# An antibody against the acidic face of the RimO TRAM domain

The surface covered by this antibody was a stretch of β-strands and their connecting loops, rich in aspartate and glutamate, with exposed aromatic and aliphatic side chains among the charges. It belonged to the TRAM domain of RimO, the ribosomal protein uS12 methylthiotransferase of Vibrio cholerae serotype O1. Every structure here, and every verdict on whether binding rose or fell, was computed rather than measured.

Target sequence: QKRIGSTMQVLIDEVDEEGAIGRTYADAPEIDGLVYLNGETNLKPGELVNVVIEHADEYDLWGSILH

Starting antibody Fv: VH: QVQLVQSGAEVKKPGASVKVSCKASGYDSTVQYLNWMRQAPGQGLEWMGWISRKNGRKTYADKFQGRVTFTLDTSISTAYMELSRLRSDDTAVYYCARGLTPARGELDYWGQGTLVTVSS VL: DVVMTQSPLSLPVTLGQPASISCRSSQSLLDSHGRDLLHWYLQKPGQSPQLLIYLASRRDSGVPDRFSGSGSGTDFTLKISRVEAEDVGVYYCMQTLNKLVTFGQGTKLEIK

Folding the sequences together gives this model.
Amino acid sequence: QKRIGSTMQVLIDEVDEEGAIGRTYADAPEIDGLVYLNGETNLKPGELVNVVIEHADEYDLWGSILH
Amino acid sequence: QVQLVQSGAEVKKPGASVKVSCKASGYDSTVQYLNWMRQAPGQGLEWMGWISRKNGRKTYADKFQGRVTFTLDTSISTAYMELSRLRSDDTAVYYCARGLTPARGELDYWGQGTLVTVSS
Amino acid sequence: DVVMTQSPLSLPVTLGQPASISCRSSQSLLDSHGRDLLHWYLQKPGQSPQLLIYLASRRDSGVPDRFSGSGSGTDFTLKISRVEAEDVGVYYCMQTLNKLVTFGQGTKLEIK
């Protein structure tokens, strides 16, 4: 929740027609969480991207690519 | 606080169409998916499909393909479900509900429901 | 198509006693990230459904800790440790594998 509006590096795990799923690049996050990039279909697994966090719950984050 | 407010009850004749609205407030629509369900009197829940608020992509359940259309009016934060060629067995309460990503799929906020009665 | 089967369909329970509801799927609901795409809802009389448990075992915000979800793959259980009067209603499991949605038939919980 306090992470909303922040920028994080995200390593992309998978991409499909609905968007991308990745993980934070930070070392030991408190939650074993995923970062959902809804609608981001032009990424490739293994890319490292900067993401602005738009939403969070107890476990996961949602965001958009920062250009 | 997230709220989904649906349009009021409708009475329709067989062969007509109905359009139910679902107005959203208190959340960022750019990260959310809106699902539509229905529930016939005394029966269980039936999924009709979802639409992405971010890019307008949509999926319809096979049973409703060809009869249902989902649309958005982002200027008023409102989604619509239109069901055509109504039959008496389409009588049901129709719900919209929010999900944050189809990859998880859970629906954390639901509209109050809209009763649609189809009778001769 | 994924088929969801709940049991029992009717569950009369004495106030203060535990309750258990089973949900089985025709396919594994485990995704590529090790998460079970199975969710539980309660629909109280006259109300819209409300989310209780998501991803098999995670309680939604504000849901009392007497509700718990367990299971993985094809077999899932919702438990209520001590049934209270406000727990009356119909419980649904819901699967979201491959971004498609199927509900179980519902389990009507009532106080006897």

Antibody residues carry H: or L: for the heavy or light chain and are numbered sequentially along each chain. Target residues have no prefix.

In the starting model, CDR-H3 lay over Y36, N38 and W62 on the strands and reached the loop bearing D57, Y59 and D60. CDR-H2 faced E17 and E18, CDR-H1 approached E54, and CDR-L1 covered E14, I21 and L34. A script made each mutant from the working design, meaning the best one up to that point.

## The D57–D60 loop and the strands beside it

Mutant 1 combined H:Y33→H in CDR-H1 with L:R58→Q in CDR-L2, and predicted binding was weaker. The tyrosine had only grazed E18 and N38, and the histidine found no lasting partner. The glutamine still rested against Y59 and added a hydrogen bond to it. However, CDR-L1 lost hydrogen bonds to E14 and Y36 and its packing on I21, which may have outweighed that gain.

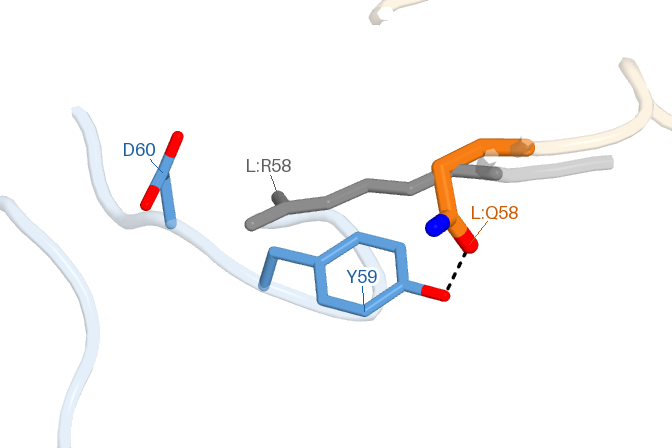
L:R58→Q beside Y59 and D60, with the old side chain in gray, the new one in orange and target residues in blue. In every panel, a dashed line is a polar contact in that particular model; a bond that most other predictions lack is treated as absent in the text.

Mutant 2, with H:R104→S in CDR-H3 and L:H33→Y in CDR-L1, ranked far worse. The arginine had lain against Y36 and W62 while forming salt bridges with D57 and D60. The histidine had hydrogen-bonded to E14 and covered I21 and L34. No reliable complex emerged, so the new contacts were unknown, although serine has neither the reach nor the charge to do the arginine's job.

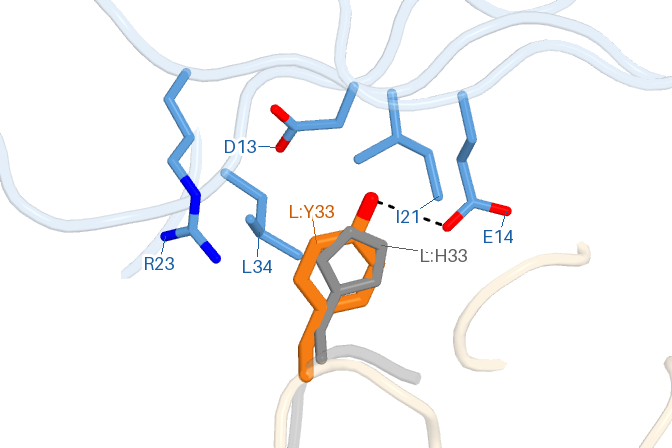
L:H33→Y with target residues D13, E14, I21, R23 and L34.

Mutant 3 paired H:R104→Y with the framework replacement L:Y54→H, and computed binding went down. The new tyrosine kept the contact with Y36 but gave up W62 and the salt bridges, while the smaller histidine no longer held on to Y59. L:R58 picked up a salt bridge with D60, apparently too little to compensate.

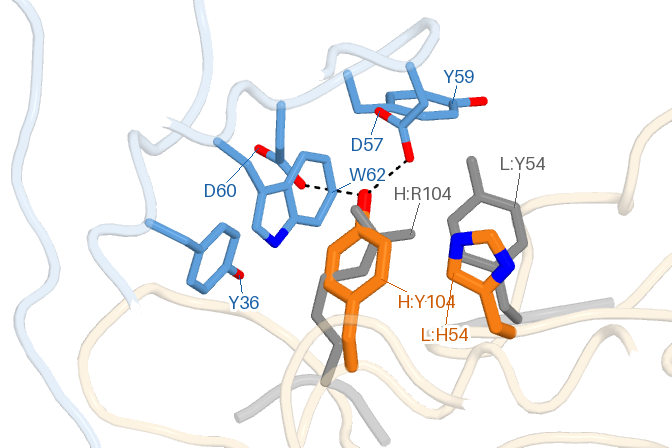
H:R104→Y and L:Y54→H among Y36, D57, Y59, D60 and W62.

## Around E17 and E18

Mutant 4 carried H:Y33→P, H:K54→R in CDR-H2, L:S32→R in CDR-L1 and L:K99→P in CDR-L3. The calculation disfavored it. H:K54 had hydrogen-bonded to S64 and the backbone of N38, whereas the arginine engaged E18, G39 and the backbone of E17. L:R32 formed a salt bridge with E14 in place of the serine's hydrogen bond.

Neither proline made a stable contact, and the salt bridge from L:K99 to D16 was gone. Proline also restricts the backbone, so strained loops may have offset the new charge pairs.

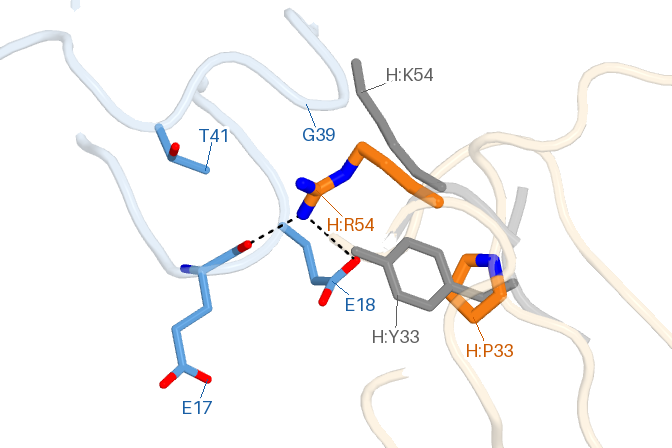
H:K54→R and H:Y33→P near E17, E18, G39 and T41, with the old binder laid onto the new pose.

## The center: Y36, N38 and W62

In mutant 5, CDR-H1 received H:V31→Y and H:Y33→N, and CDR-H3 received H:L100→W and H:R104→M. The modelled interaction got weaker, and the antibody shifted on the target. H:Y31 touched G39 in place of the valine's N38 and E54, while the backbone of H:N33 bonded to E18. Tryptophan preserved the leucine's packing against H55 and W62 but lost its backbone hydrogen bond to W62. Methionine, long but uncharged, retained only Y36. L:R35 also parted from D60, so poorer pairing with the acidic loop was a plausible cost.

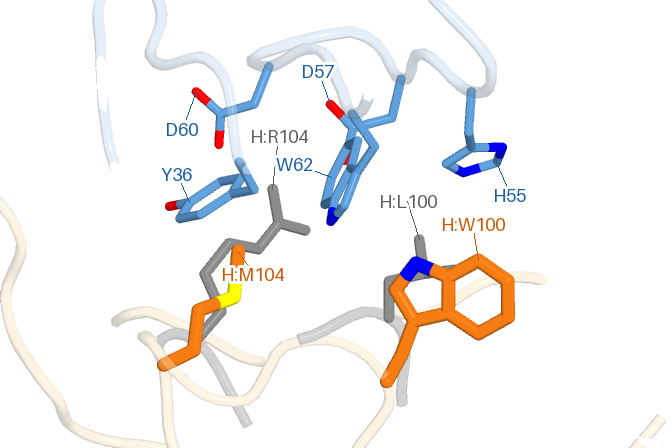
H:L100→W and H:R104→M with Y36, H55, D57, D60 and W62.

Mutant 6 contained H:R104→V alone, and predicted binding was far weaker. The antibody could no longer be placed on the target with confidence. This isolated the importance of H:R104, probably because arginine can lay its long side chain against aromatic rings and still deliver a positive charge to D57 and D60. Short, branched valine offers neither feature.

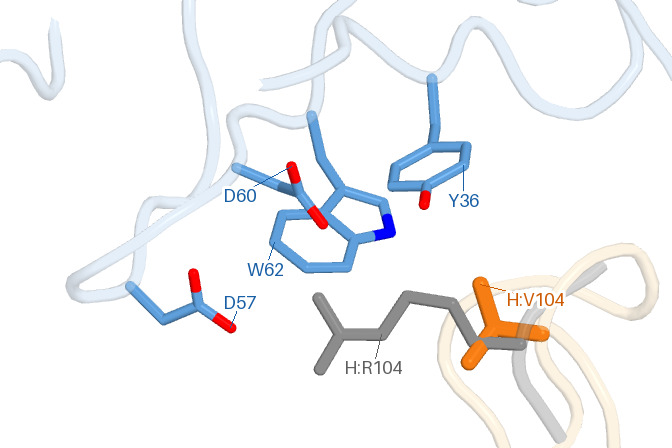
H:R104→V with Y36, D57, D60 and W62.

Mutant 7 brought together H:T30→S in CDR-H1, H:Y33→R, H:L100→H and L:S32→Y, and was strongly disfavored by the calculation. H:T30 and H:Y33 had only brushed the target, but H:L100 had nestled against H55 and W62, and L:S32 had bonded to E14. A polar histidine may have suited the leucine's site poorly, though without a trustworthy structure the cause stayed open.

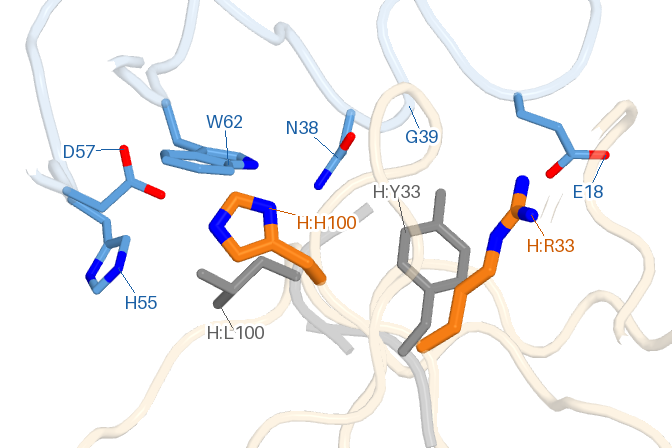
H:L100→H and H:Y33→R near E18, N38, H55 and W62, with the mutant laid onto the earlier design's pose.

With H:L100→V and H:R104→F in mutant 8, computed binding fell steeply. The model settled on no dependable arrangement. Both original residues had touched W62; valine shortened one of them, and phenylalanine removed the other's charge. As with tyrosine earlier, an aromatic ring seemed a poor stand-in for the arginine.

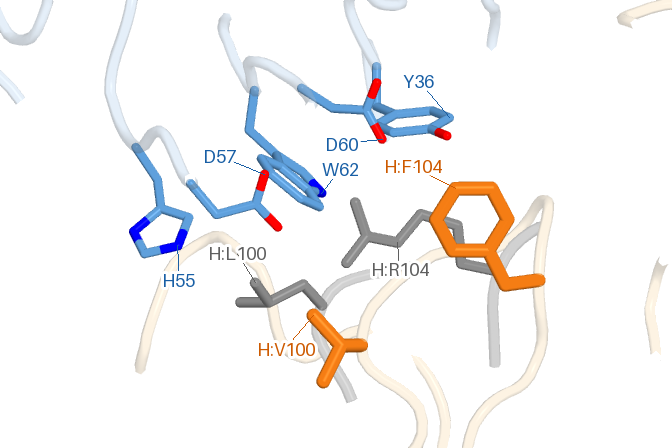
H:R104→F and H:L100→V with Y36, H55, D57, D60 and W62.

Mutant 9 introduced H:V31→N, H:R57→K in CDR-H2, H:T101→S in CDR-H3 and L:D36→N in CDR-L1. It ranked worse. H:N31 gained a hydrogen bond to E54, the lysine maintained the salt bridges with E17 and E18, and L:N36, like the aspartate before it, had no regular target partner. The visible loss was at H:S101, which kept Y36 but dropped the threonine's packing on W62 and hydrogen bond to N38. The missing methyl group may have mattered. The starting antibody remained the working design.

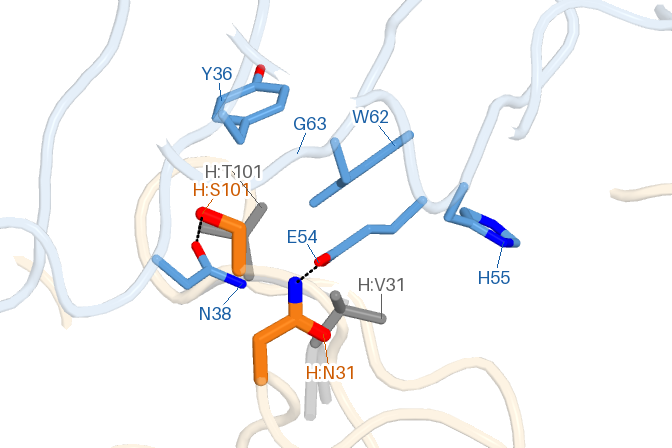
H:T101→S and H:V31→N with Y36, N38, E54, H55, W62 and G63.

## The flanks: E54 and H55, D13 and R23

Mutant 10 combined H:S29→F in CDR-H1, H:V31→N, L:H33→Y and L:L97→I in CDR-L3, and predicted binding was stronger. Where the serine had made no lasting contact, H:F29 lay against E54, H55 and W62. H:N31 hydrogen-bonded to N38, E54 and the backbone of G63. L:Y33 kept the histidine's partners and extended to D13 and R23, while L:I97 stayed out of the interface. The unchanged H:Y33 also gained a hydrogen bond to E18.

Broader aromatic coverage of both flanks was a reasonable explanation, although no replacement was tested alone. All four entered the working design.

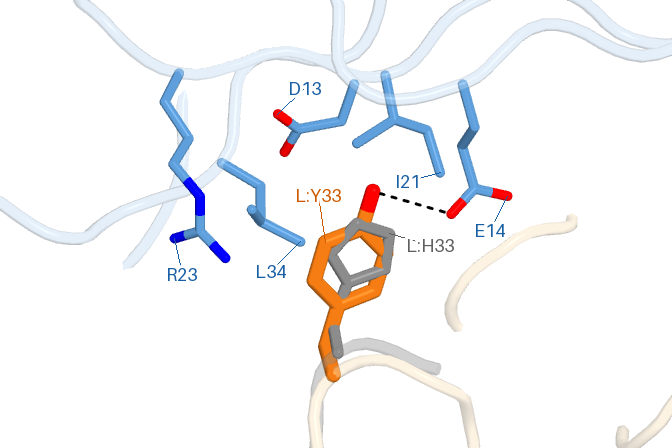
L:H33→Y against D13, E14, I21, R23 and L34.

Mutant 11 made a single replacement in CDR-H1, H:Q32→Y, and the modelled interaction became much weaker. The glutamine had not engaged the target, and the tyrosine merely skimmed N38, H55 and W62. Its neighbors suffered: H:F29 lost E54 and W62, and H:N31 lost its hydrogen bond to N38. The bulky ring probably disturbed the seating of the loop.

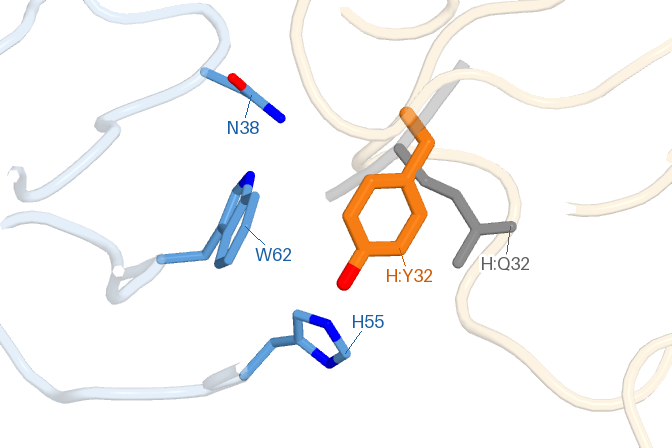
H:Q32→Y near N38, H55 and W62.

Mutant 12, carrying H:F29→S, H:R57→K, H:T101→S and L:I97→V, ranked far worse. The return to serine erased the phenylalanine's contacts, and H:S101 again let go of W62. The lysine held E17 but not E18, and L:V97 remained off the target. Uncovering W62 from two directions may have contributed to the size of the drop.

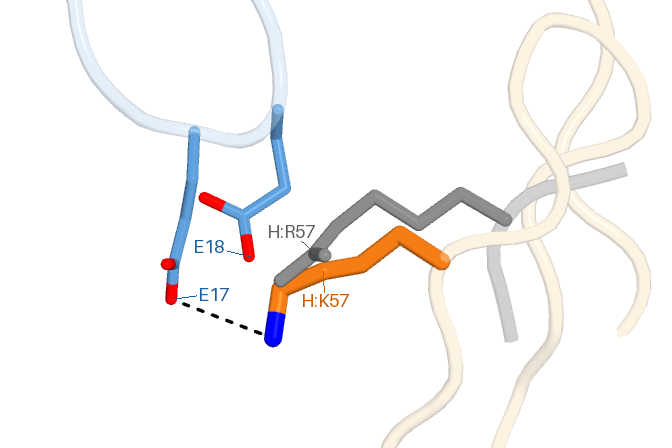
H:R57→K beside E17 and E18.

Mutant 13 had only H:Y27→S, in CDR-H1, and computed binding went up. The tyrosine had packed against H55 and hydrogen-bonded to it, whereas the serine did neither. H:N31 gained a bond to the backbone of N38 while giving up other contacts with N38 and its bond to E54. These contacts did not explain the improvement, though a smaller residue might have let the loop settle more easily. H:S27 was carried forward.

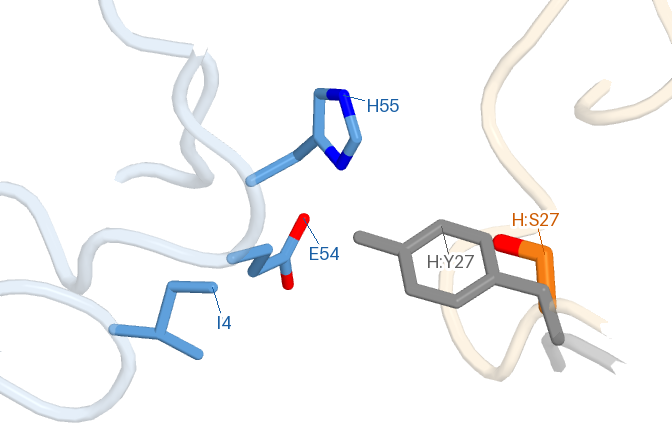
H:Y27→S with I4, E54 and H55.

## The acidic loops and the light-chain edge

Mutant 14 paired H:F29→S with H:R57→K, and the calculation disfavored it heavily. The lysine kept salt bridges with E17 and E18, although it no longer packed on E18. The serine left the E54, H55 and W62 patch without its phenylalanine, and hydrogen bonds to N38, E18 and E14 disappeared elsewhere. Losing the ring looked the likelier cause, but the same lysine had accompanied both reversions.

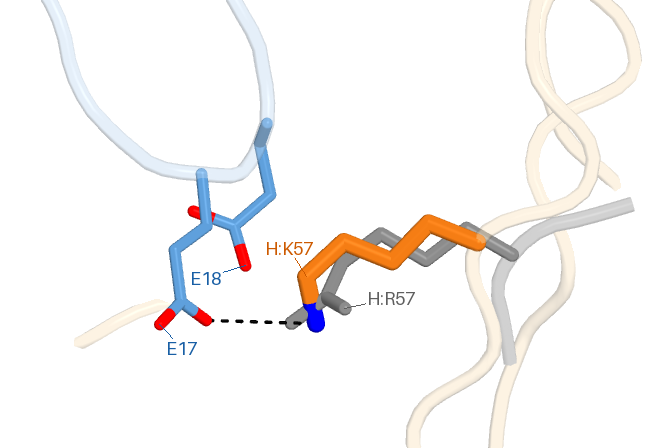
H:R57→K with target residues E17 and E18.

Mutant 15 altered the light chain with L:Y33→F, L:R35→K in CDR-L1, L:Y54→F and L:R58→N. Predicted binding weakened sharply, and no credible bound structure was found. Beforehand, L:Y33 had hydrogen-bonded to E14, L:R35 had linked Y36 and D60, and L:Y54 and L:R58 had rested on Y59. Most of these replacements looked conservative, yet together they stripped away hydroxyl and guanidinium groups that this polar surface may have needed.

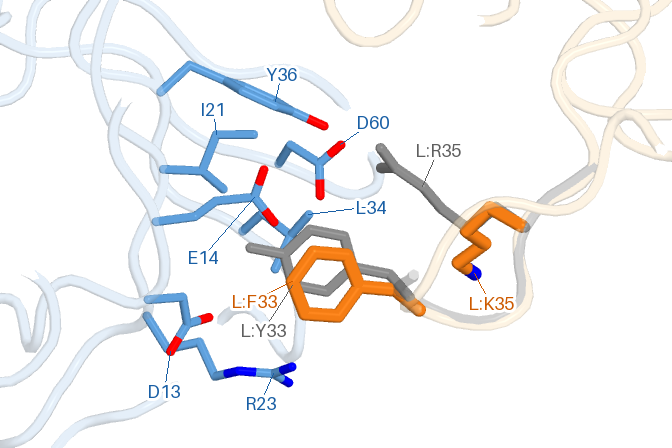
L:Y33→F and L:R35→K near D13, E14, I21, R23, L34, Y36 and D60, with the mutant laid onto the earlier design's pose.

Mutant 16 joined H:R57→K to H:G99→M in CDR-H3, and it ranked better. The lysine paired with E18 alone, where the arginine had also reached E17. Neither glycine nor methionine made a persistent target contact, but nearby H:T101 regained its hydrogen bond to N38, H:A103 reached I21, and H:Y33 packed against E18. Methionine may have steadied CDR-H3 from within, although its effect was not separated from that of the lysine. Both replacements were kept.

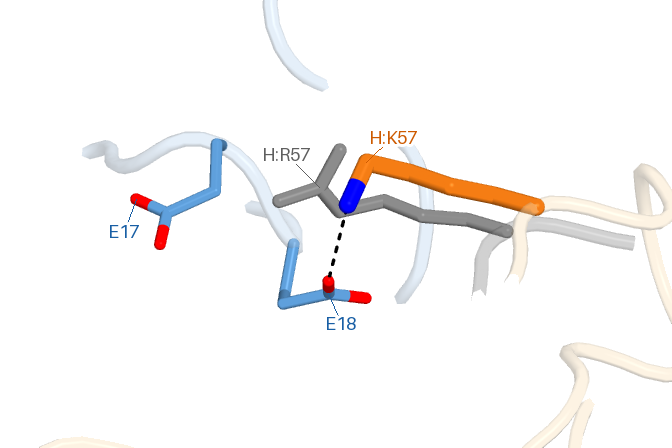
H:R57→K next to E17 and E18.

## The whole interface

Mutant 16 was the best design overall, with far stronger predicted binding than the start. It carried H:Y27→S, H:S29→F, H:V31→N, H:R57→K, H:G99→M, L:H33→Y and L:L97→I, and its interface was modelled with confidence.

Final sequence: VH: QVQLVQSGAEVKKPGASVKVSCKASGSDFTNQYLNWMRQAPGQGLEWMGWISRKNGKKTYADKFQGRVTFTLDTSISTAYMELSRLRSDDTAVYYCARMLTPARGELDYWGQGTLVTVSS VL: DVVMTQSPLSLPVTLGQPASISCRSSQSLLDSYGRDLLHWYLQKPGQSPQLLIYLASRRDSGVPDRFSGSGSGTDFTLKISRVEAEDVGVYYCMQTINKLVTFGQGTKLEIK

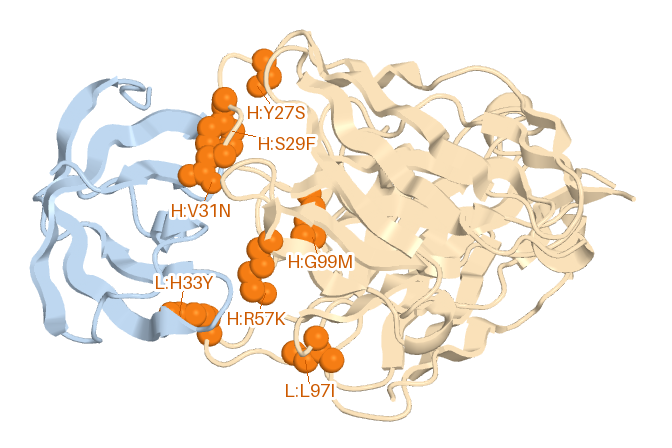
The whole final complex, with the target in pale blue, the binder in pale orange and side chains that differ from the start as orange spheres.

At the center of this target, the predictions favored a long, positively charged side chain spanning Y36, W62, D57 and D60. H:R104 filled that role, and every mutant that replaced it ranked lower. Beside it, the best designs kept the aliphatic H:L100 against H55 and W62, and H:T101, which combined packing with a hydrogen bond to N38.

On the flanks, the favored designs had aromatic rings: H:F29 over E54, H55 and W62, and L:Y33 across I21, R23 and L34, with hydrogen bonds to D13 and E14. L:Y54 and L:R58 covered Y59. Basic residues met the surrounding acids, with H:K57 at E18, H:K54 at E40, L:K99 at D16 and L:R35 at D60. Most of these preferences were inferred from grouped replacements.

The calculations disfavored mutants that shortened the central side chains, put prolines into the contact loops or removed several light-chain polar groups at once. Aromatic bulk helped only in particular places: predicted binding fell sharply with H:Q32→Y and rose with H:Y27→S, so the predictions favored a CDR-H1 that presented H:F29 without extra rings at those two positions.